The target is a receptor protein serine/threonine kinase, possibly a single domain of it.

Target sequence: HRLLSCFVSYLLPPFSDTNEVDVPINTRVGTKRYMAPEVLDETLNKNHFQPYIMADIYSFGLIIWEMARRCITGGIVEEYQLPYYDMVPNDPSFEDMREVVCMKHLRPVVSNRWNSDECLRAILKLMCECWAHNPASRLTALRIKKTLGKMVESQDVKI

Starting minibinder sequence: PEPTPEQLAKLVADLQAKSGITFNATLDALAKEGGTAKGYEYAMEFLDVRLEFQEKPKEIKEANQ

Predicted starting complex, target first:
């Protein structure tokens, strides 16, 4: 029952992605979990396209975190969990997310085991640069692709 | 001339449609046991969609001339 979260539907006019969708089509409000800080605090400039791209880079940072949990480290794979599973309720409200992401500046917890793995350490650096609070500080899609590609070429394996 | 609000909204909707597919595939693969390689593959597609769309505003501006 997962829904699309890389769509920044919340950034379209509020009426089109409202909290009170009375249309039968399920526009999952639960995608709020992946919303960038500037989407949650409503400061994203809707008059240009690039801000939407940068909001998606934040969501990609959360995807990297989900990938890190599924990587084998020391023969162990962590259970799949959604970002912020330990900080917000299921189907979190807009305000639940804003409090965690914007007000408290929290991000998903990085396991100590991940930091001790050379490959994951590099991936975690990338992750943190993708989910930076300031959209201008985030990596571009091209840089992320190049960095990940180099990691695969170095025979750090099929991550 | 810059993309109109209507052109921008359409572009955002098109991005959503394409990236939602790859995003959901990525999350589904990561939720399944042993899906990290598939998750990586779909995550790279996620990035490719963004690279494709980064040039769209310029194309629209040129068409509006």
């Amino acid at each position: 029952h997962r829904l699309l979260s890389c769509f920044v539907s919340y950034l379209l006019p509020p009426f089109s992605d409202t909290n009170e969708v009375d249309v039968p089509i399920n526009t999952r409000v639960g995608t709020k979990r992946y919303m960038a800080p500037e989407v949650l605090d409503e400061t994203l400039n809707k008059n240009h396209f690039q801000p939407y791209i940068m909001a998606d880079i934040y969501s990609f940072g959360l995807i990297i975190w989900e990938m890190a949990r599924r990587c084998i480290t020391g023969g162990i794979v962590e259970e799949y969990q959604l970002p912020y599973y330990d900080m917000v309720p299921n189907d979190p409200s807009f305000e639940d997310m804003r409090e965690v992401v914007c007000m408290k500046h929290l991000r998903p917890v990085v396991s100590n085991r991940w930091n001790s793995d050379e490959c994951l350490r590099a991936i975690l650096k990338l992750m943190c640069e993708c989910w930076a609070h300031n959209p201008a500080s985030r990596l571009t899609a091209l840089r992320i692709k190049k960095t990940l590609g180099k990691m695969v070429e170095s025979q750090d394996v099929k991550i | 001339p810059e993309p109109t609000p209507e052109q921008l909204a359409k572009l955002v909707a098109d991005l959503q449609a394409k990236s939602g597919i790859t995003f959901n595939a990525t999350l589904d693969a990561l939720a399944k046991e042993g899906g990290t390689a598939k998750g990586y593959e779909y995550a790279m597609e996620f990035l490719d969609v963004r690279l494709e769309f980064q040039e769209k505003p310029k194309e629209i501006k040129e068409a509006n001339q």

Nothing here is measured experimentally; all structures and binding effects are computational predictions.

Round 1 applies p.Leu47Gln to the starting design, the initial running best, and the predicted change in binding is a large decrease. Leu47, in the binder's second helix, rests against target Phe60, Ala141, Ile144 and Lys145. With glutamine there, the binder cannot be placed reliably on the target. A polar amide is probably a poor substitute for leucine on this largely hydrophobic patch, where it would shed water without finding good hydrogen-bond partners.

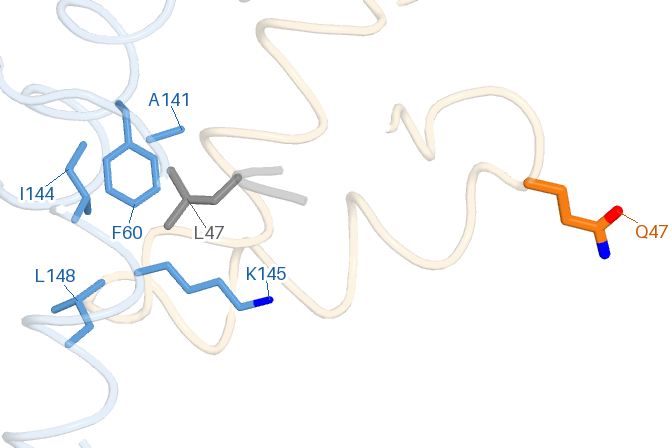
Binder edit p.Leu47Gln overlaid on the earlier pose, with the old side chain gray, the new one orange, and target Phe60, Ala141, Ile144, Lys145 and Leu148 blue. In every panel, a dashed line is a polar contact in that particular model; the text follows the consensus of the predictions, so the two can differ.

In round 2, the calculations suggest that p.Leu11Phe compromises binding. Leu11, in the binder's first helix, contacts target Phe49, and phenylalanine keeps that contact while also reaching target Ile53. The binder shifts, bringing its Pro3 and Ile60 onto Phe49 but drawing its Val12 and Leu15 away, and binder Phe46 leaves target Asp56. The larger ring seems to displace packing that is worth more than what it adds.

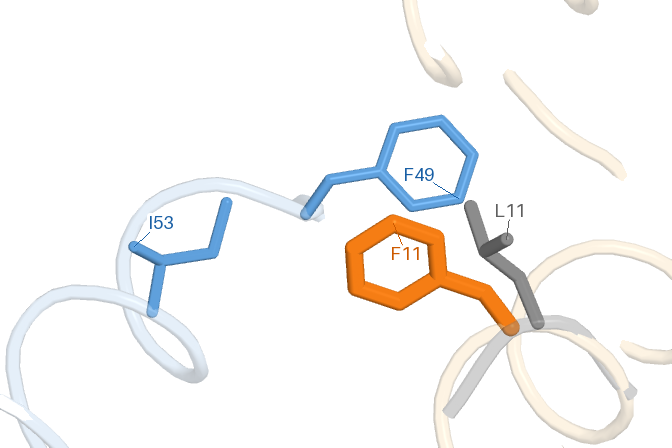
Binder edit p.Leu11Phe, with target Phe49 and Ile53.

With p.Ala43Phe included in round 3, the binder is expected to underperform the running best. Ala43, in the binder's second helix, lies against target Phe60, and the phenylalanine variant yields no dependable bound arrangement. Aromatic rings can stack favorably when they have space, but this site may have room for little more than a methyl group.

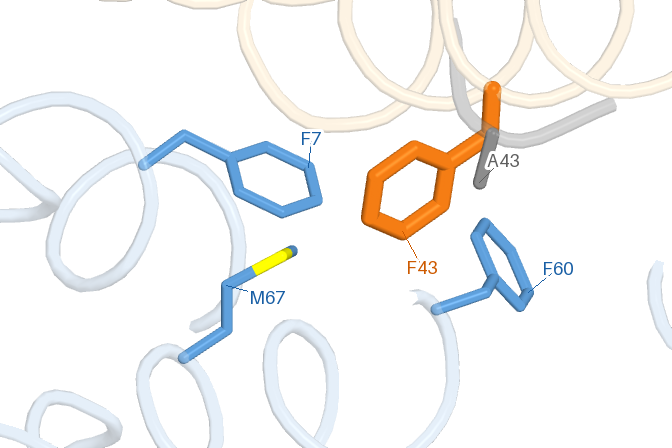
Binder edit p.Ala43Phe, with target Phe7, Phe60 and Met67.

For p.Gln16Met in round 4, the computed effect is a large loss of binding. Gln16, in the binder's first helix, only grazes target Phe7, and the methionine variant has no well-defined position on the target. The edit exchanges a polar amide for a hydrophobic thioether of similar length, but so faint an original contact does not explain the size of the loss.

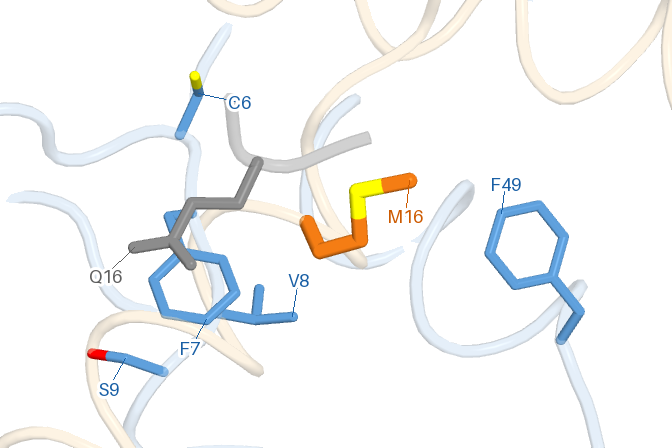
Binder edit p.Gln16Met overlaid on the earlier pose, with target Cys6, Phe7, Val8, Ser9 and Phe49.

As modelled in round 5, p.Gln54Val appears to weaken binding severely. Gln54, in the binder's second helix, has no consistent target partner, yet the valine variant cannot be docked with confidence. The contacts offer no explanation. Valine branches close to the backbone and favors helices less than glutamine does, so the cost may lie in the binder's own fold.

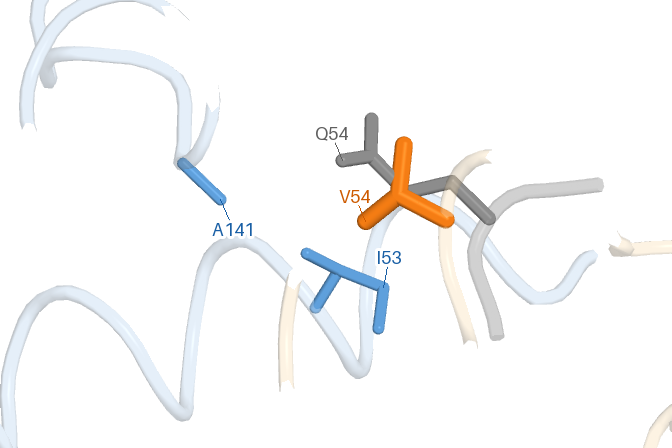
Binder edit p.Gln54Val, with target Ile53 and Ala141.

Carrying p.Ala43Trp in round 6, the binder is predicted to fall short of the running best. The small methyl group against target Phe60 becomes a bulky indole, and the binder's placement becomes uncertain. This agrees with the phenylalanine result and suggests that the second helix approaches the target too closely here to admit a ring.

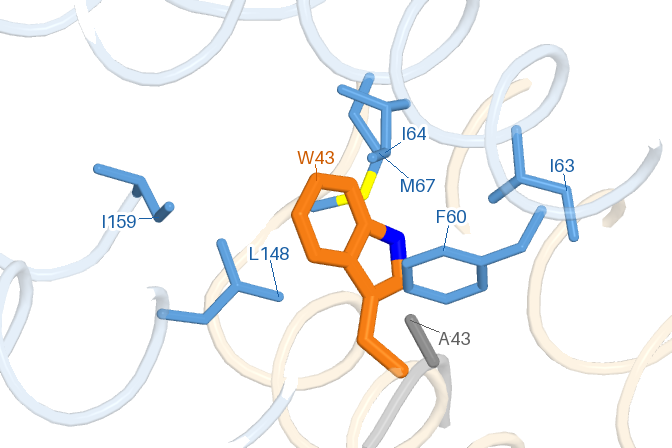
Binder edit p.Ala43Trp overlaid on the earlier pose, with target Phe60, Ile63, Ile64, Met67, Leu148 and Ile159.

Round 7 tests p.Leu47Pro, for which predicted binding drops sharply. The leucine that spans target Phe60, Ala141, Ile144 and Lys145 is removed, and no trustworthy complex emerges. Proline lacks both leucine's reach and the backbone amide hydrogen that a helix uses, so it probably empties the patch and distorts the binder's second helix as well.

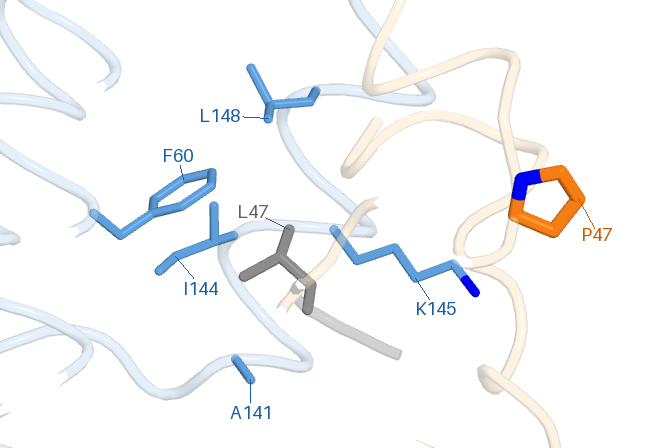
Binder edit p.Leu47Pro overlaid on the earlier pose, with target Phe60, Ala141, Ile144, Lys145 and Leu148.

According to the prediction for round 8, p.Leu8Met is roughly neutral. Leu8, early in the binder's first helix, touches target Asn47, His48 and Phe49. Methionine retains His48 and Phe49, while the binder moves and its Tyr40 loses target Leu148. A flexible hydrophobic chain apparently serves about as well at this loop-to-helix junction, and the running best keeps leucine.

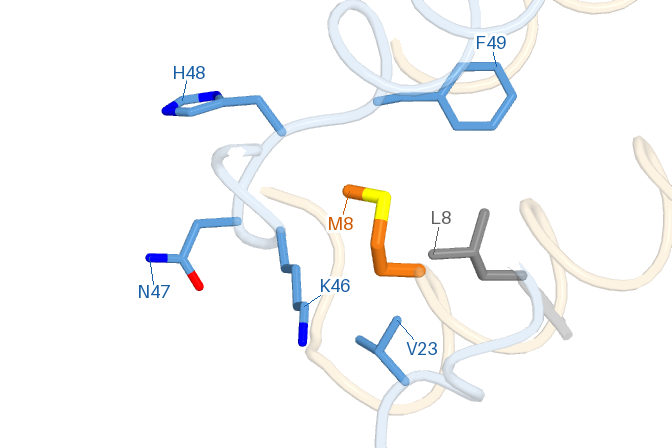
Binder edit p.Leu8Met, with target Val23, Lys46, Asn47, His48 and Phe49.

With p.Ser19Val in round 9, the binder is expected to bind less well than the running best. Ser19, in the binder's first helix, makes only glancing contact with target Asp56, and the valine variant settles into no reliable pose. A small hydroxyl is plausibly a better neighbor for a carboxylate than a branched hydrocarbon is.

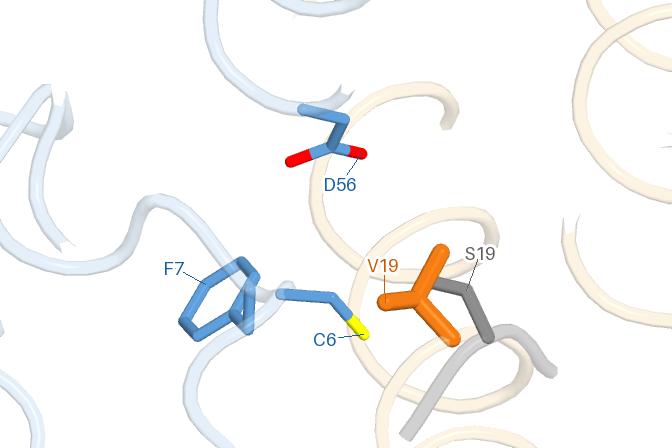
Binder edit p.Ser19Val overlaid on the earlier pose, with target Cys6, Phe7 and Asp56.

The modelled result of p.Leu47Glu in round 10 is a steep decline in binding. Glutamate could in principle pair with target Lys145, but leucine's other partners, target Phe60, Ala141 and Ile144, are nonpolar, and no credible bound structure is obtained. Burying a charge there is probably costly. Together, the glutamine, proline and glutamate variants point to a need for a hydrophobic, helix-compatible side chain.

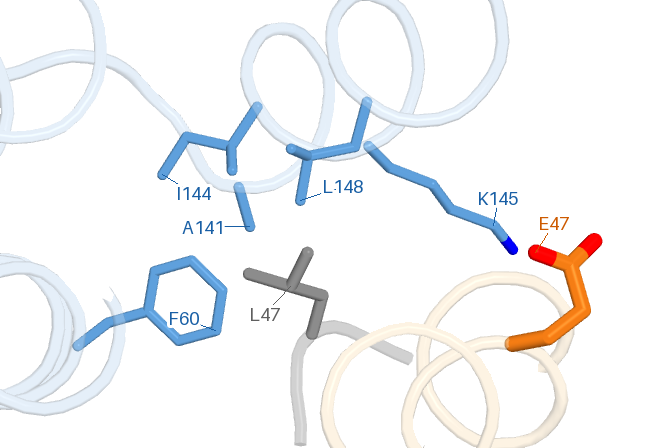
Binder edit p.Leu47Glu overlaid on the earlier pose, with target Phe60, Ala141, Ile144, Lys145 and Leu148.

In round 11, p.Gln16Trp appears from the calculations to impair binding. A large aromatic group replaces the glutamine that brushes target Phe7, leaving the bound geometry unresolved. Both hydrophobic replacements at this binder position fare poorly, which may reflect a preference for a polar residue, although the contacts do not show why.

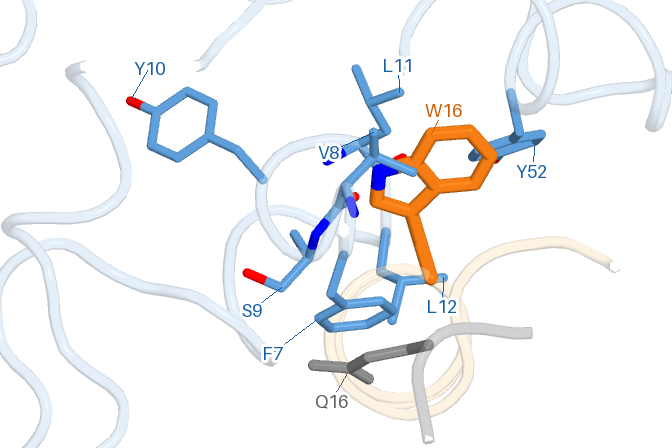
Binder edit p.Gln16Trp overlaid on the earlier pose, with target residues Phe7 through Leu12 and Tyr52.

With p.Thr36Leu included in round 12, the binder is predicted to outbind the running best by a wide margin. Thr36, near the start of the binder's second helix, contacts only target Ile159. Leucine keeps that partner and extends to target Met67, Arg70 and Cys71, probably filling a hydrophobic recess that the shorter, polar threonine leaves open. As the pose adjusts, binder Arg50 gains target Ala141, while binder Tyr40 and Met44 lose target Leu148. The edit is carried forward in the new running best.

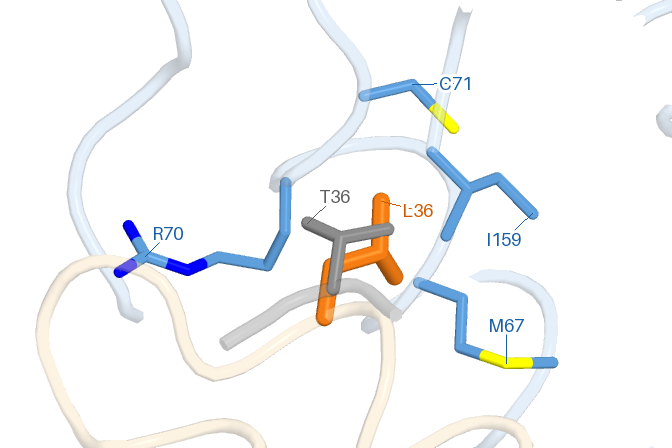
Binder edit p.Thr36Leu, with target Met67, Arg70, Cys71 and Ile159.

Round 13 adds p.Phe46Leu to that design, and the computed change in binding is a large decrease. Phe46, in the binder's second helix, lies against target Asp56 and Phe60, whereas leucine reaches only Phe60. Binder Met44 gains target Lys145 in the altered pose, but binder Ser19 loses the hydrogen bond it makes to Asp56 in the running best, and binder Arg50 leaves target Ile53 and Ala141. The broad ring may therefore support several neighboring interactions.

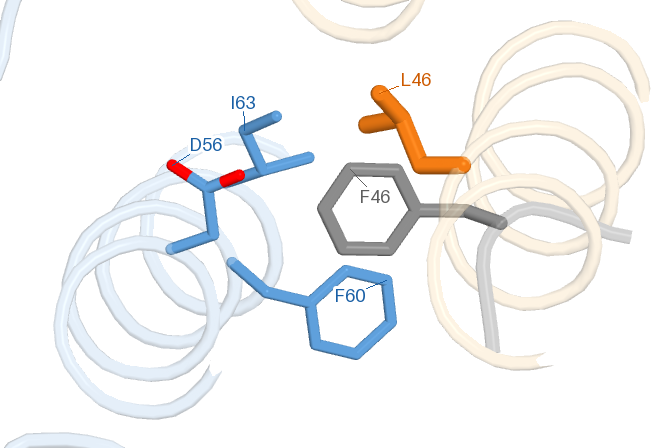
Binder edit p.Phe46Leu, with target Asp56, Phe60 and Ile63.

The model for round 14 indicates that p.Ala31Tyr greatly compromises binding. Ala31, late in the binder's first helix, touches Tyr80 in a target loop. Tyrosine meets the same residue without adding a partner, while the binder shifts and its Leu36 separates from target Arg70. The extra bulk seems to disturb the fit at this end of the interface.

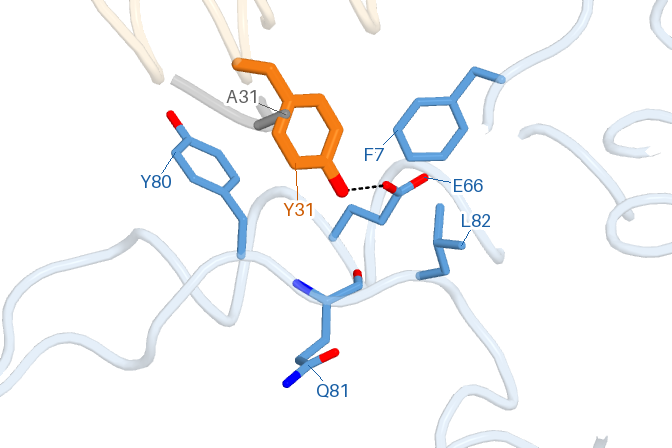
Binder edit p.Ala31Tyr, with target Phe7, Glu66, Tyr80, Gln81 and Leu82.

When p.Ser19Val is included in round 15, now alongside binder Leu36, predicted binding falls far below that of the running best. Serine here donates a hydrogen bond to target Asp56, which valine cannot do and only skims. The repositioned binder gains contacts from Met44 to target Leu148 and from Phe46 to target Ile63, but its Leu15 loses target Tyr52 and Ile53, and its Thr26 loses Ile63. The established hydrogen bond may be why the penalty exceeds that in round 9.

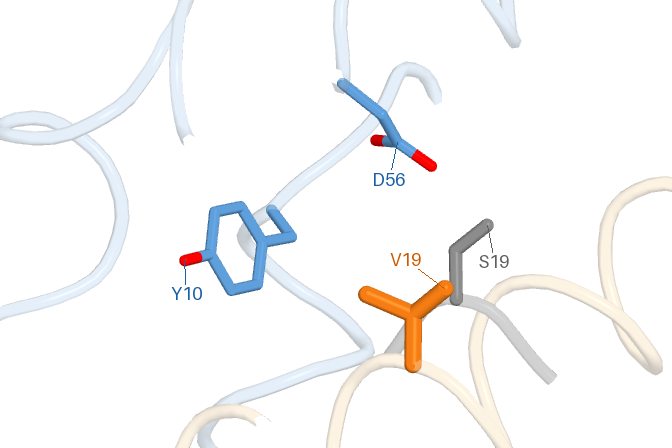
Binder edit p.Ser19Val, with target Tyr10 and Asp56.

For p.Leu15Tyr in round 16, the predicted change in binding is an increase. Leu15, in the binder's first helix, nestles among target Phe49, Tyr52 and Ile53. Tyrosine preserves those contacts and reaches target Asp56 with a hydrogen bond, while binder Phe46 gains target Ile63. A ring tipped with a hydroxyl appears well matched to a hydrophobic surface bordered by an acid. This edit joins p.Thr36Leu in the running best.

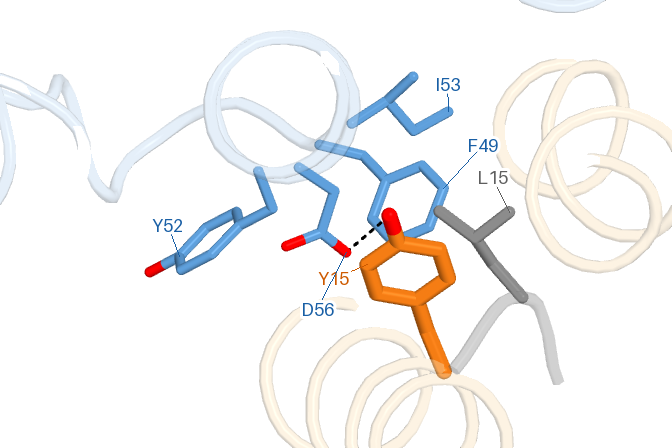
Binder edit p.Leu15Tyr, with target Phe49, Tyr52, Ile53 and Asp56.

By the calculations for round 17, p.Ala43Val appears to reduce binding substantially. In the running best, binder Ala43 sits lightly against target Phe60, Ile63 and Met67. Valine engages Phe60 and Met67 more fully, but the pose changes and binder Leu30, Leu36 and Tyr40 all lose Met67. As with the aromatic replacements, added volume is the likely problem: alanine seems to let its neighbors close onto the target.

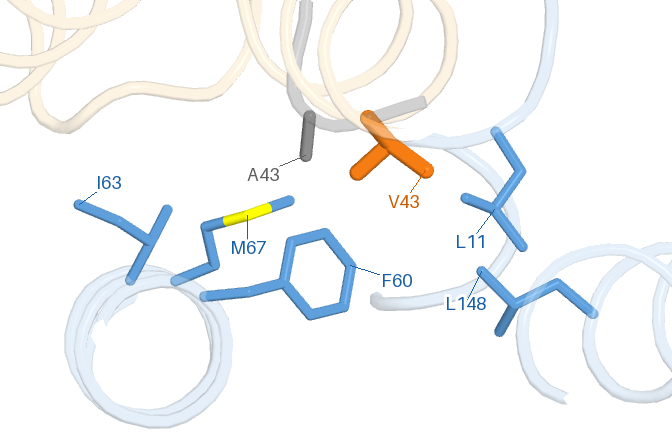
Binder edit p.Ala43Val, with target Leu11, Phe60, Ile63, Met67 and Leu148.

Bearing p.Ala31Leu in round 18, the binder is expected to trail the running best. Leucine keeps alanine's contact with target Tyr80 and adds target Met67, and the shifted binder makes new contacts through Leu27, Asp28 and Tyr42. However, binder Ser19 loses its hydrogen bond to target Asp56, and binder Phe23 leaves target Tyr34 and Ile63. Like tyrosine at this position, leucine apparently makes room for itself at the expense of interactions elsewhere.

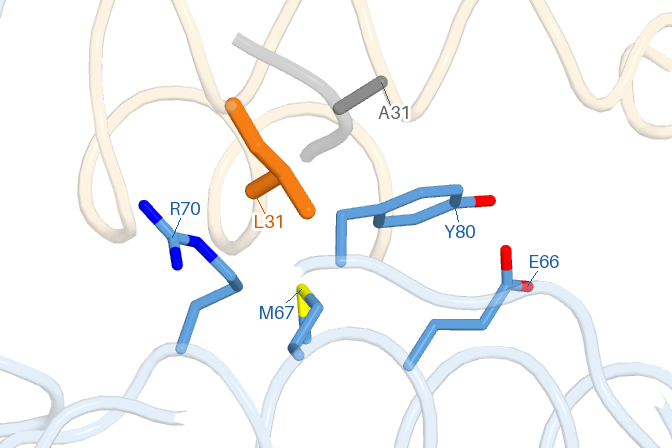
Binder edit p.Ala31Leu, the old binder overlaid on the new pose, with target Glu66, Met67, Arg70 and Tyr80.

Round 19 tests p.Ala25Arg, for which computed binding is essentially unchanged. Ala25, in the binder's first helix, only just reaches target Val23, and arginine finds no lasting partner. The pose moves, and binder Ala43 settles against target Met67. Position 25 probably lies at the rim, where a long charged chain can face solvent. The edit is not retained.

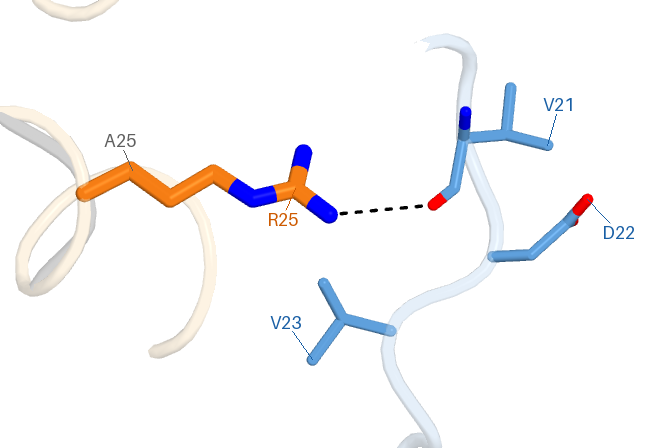
Binder edit p.Ala25Arg, the old binder overlaid on the new pose, with target Val21, Asp22 and Val23.

The best design overall combines p.Leu15Tyr and p.Thr36Leu. It is predicted to bind far better than the starting design, and its interface is modelled with confidence.

Final binder sequence: PEPTPEQLAKLVADYQAKSGITFNATLDALAKEGGLAKGYEYAMEFLDVRLEFQEKPKEIKEANQ

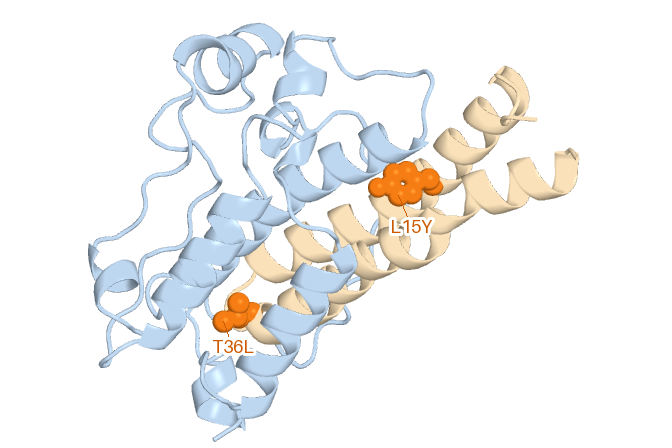
The whole final complex, with the target pale blue, the binder pale orange, and the side chains changed by p.Leu15Tyr and p.Thr36Leu as orange spheres.

Against this target, the predictions favor a broad hydrophobic face with polar groups gathered around target Asp56. On the binder's second helix, they favor leucine at position 36 for target Met67, Arg70, Cys71 and Ile159, an aromatic ring at 46 beside target Phe60, and leucine at 47 for target Phe60, Ala141, Ile144 and Lys145. On the first helix, they favor tyrosine at 15 and serine at 19, both hydrogen-bonded to Asp56, and aliphatic packing around target Phe49, with leucine or methionine acceptable at binder position 8. Salt bridges from binder Arg50 to target Asp56 and from binder Asp48 to target Lys145 also feature in the modelled interface, although no edit tests them.

The predictions disfavor enlarging binder Ala31 or Ala43, placing phenylalanine at 11, shrinking Phe46 to leucine, replacing Ser19 with valine, and putting a polar residue or proline at 47. They also favor keeping binder Gln16 and Gln54, for reasons the contacts leave unclear. Overall, a larger side chain improves predicted binding where it reaches new target surface while leaving the surrounding interactions largely intact.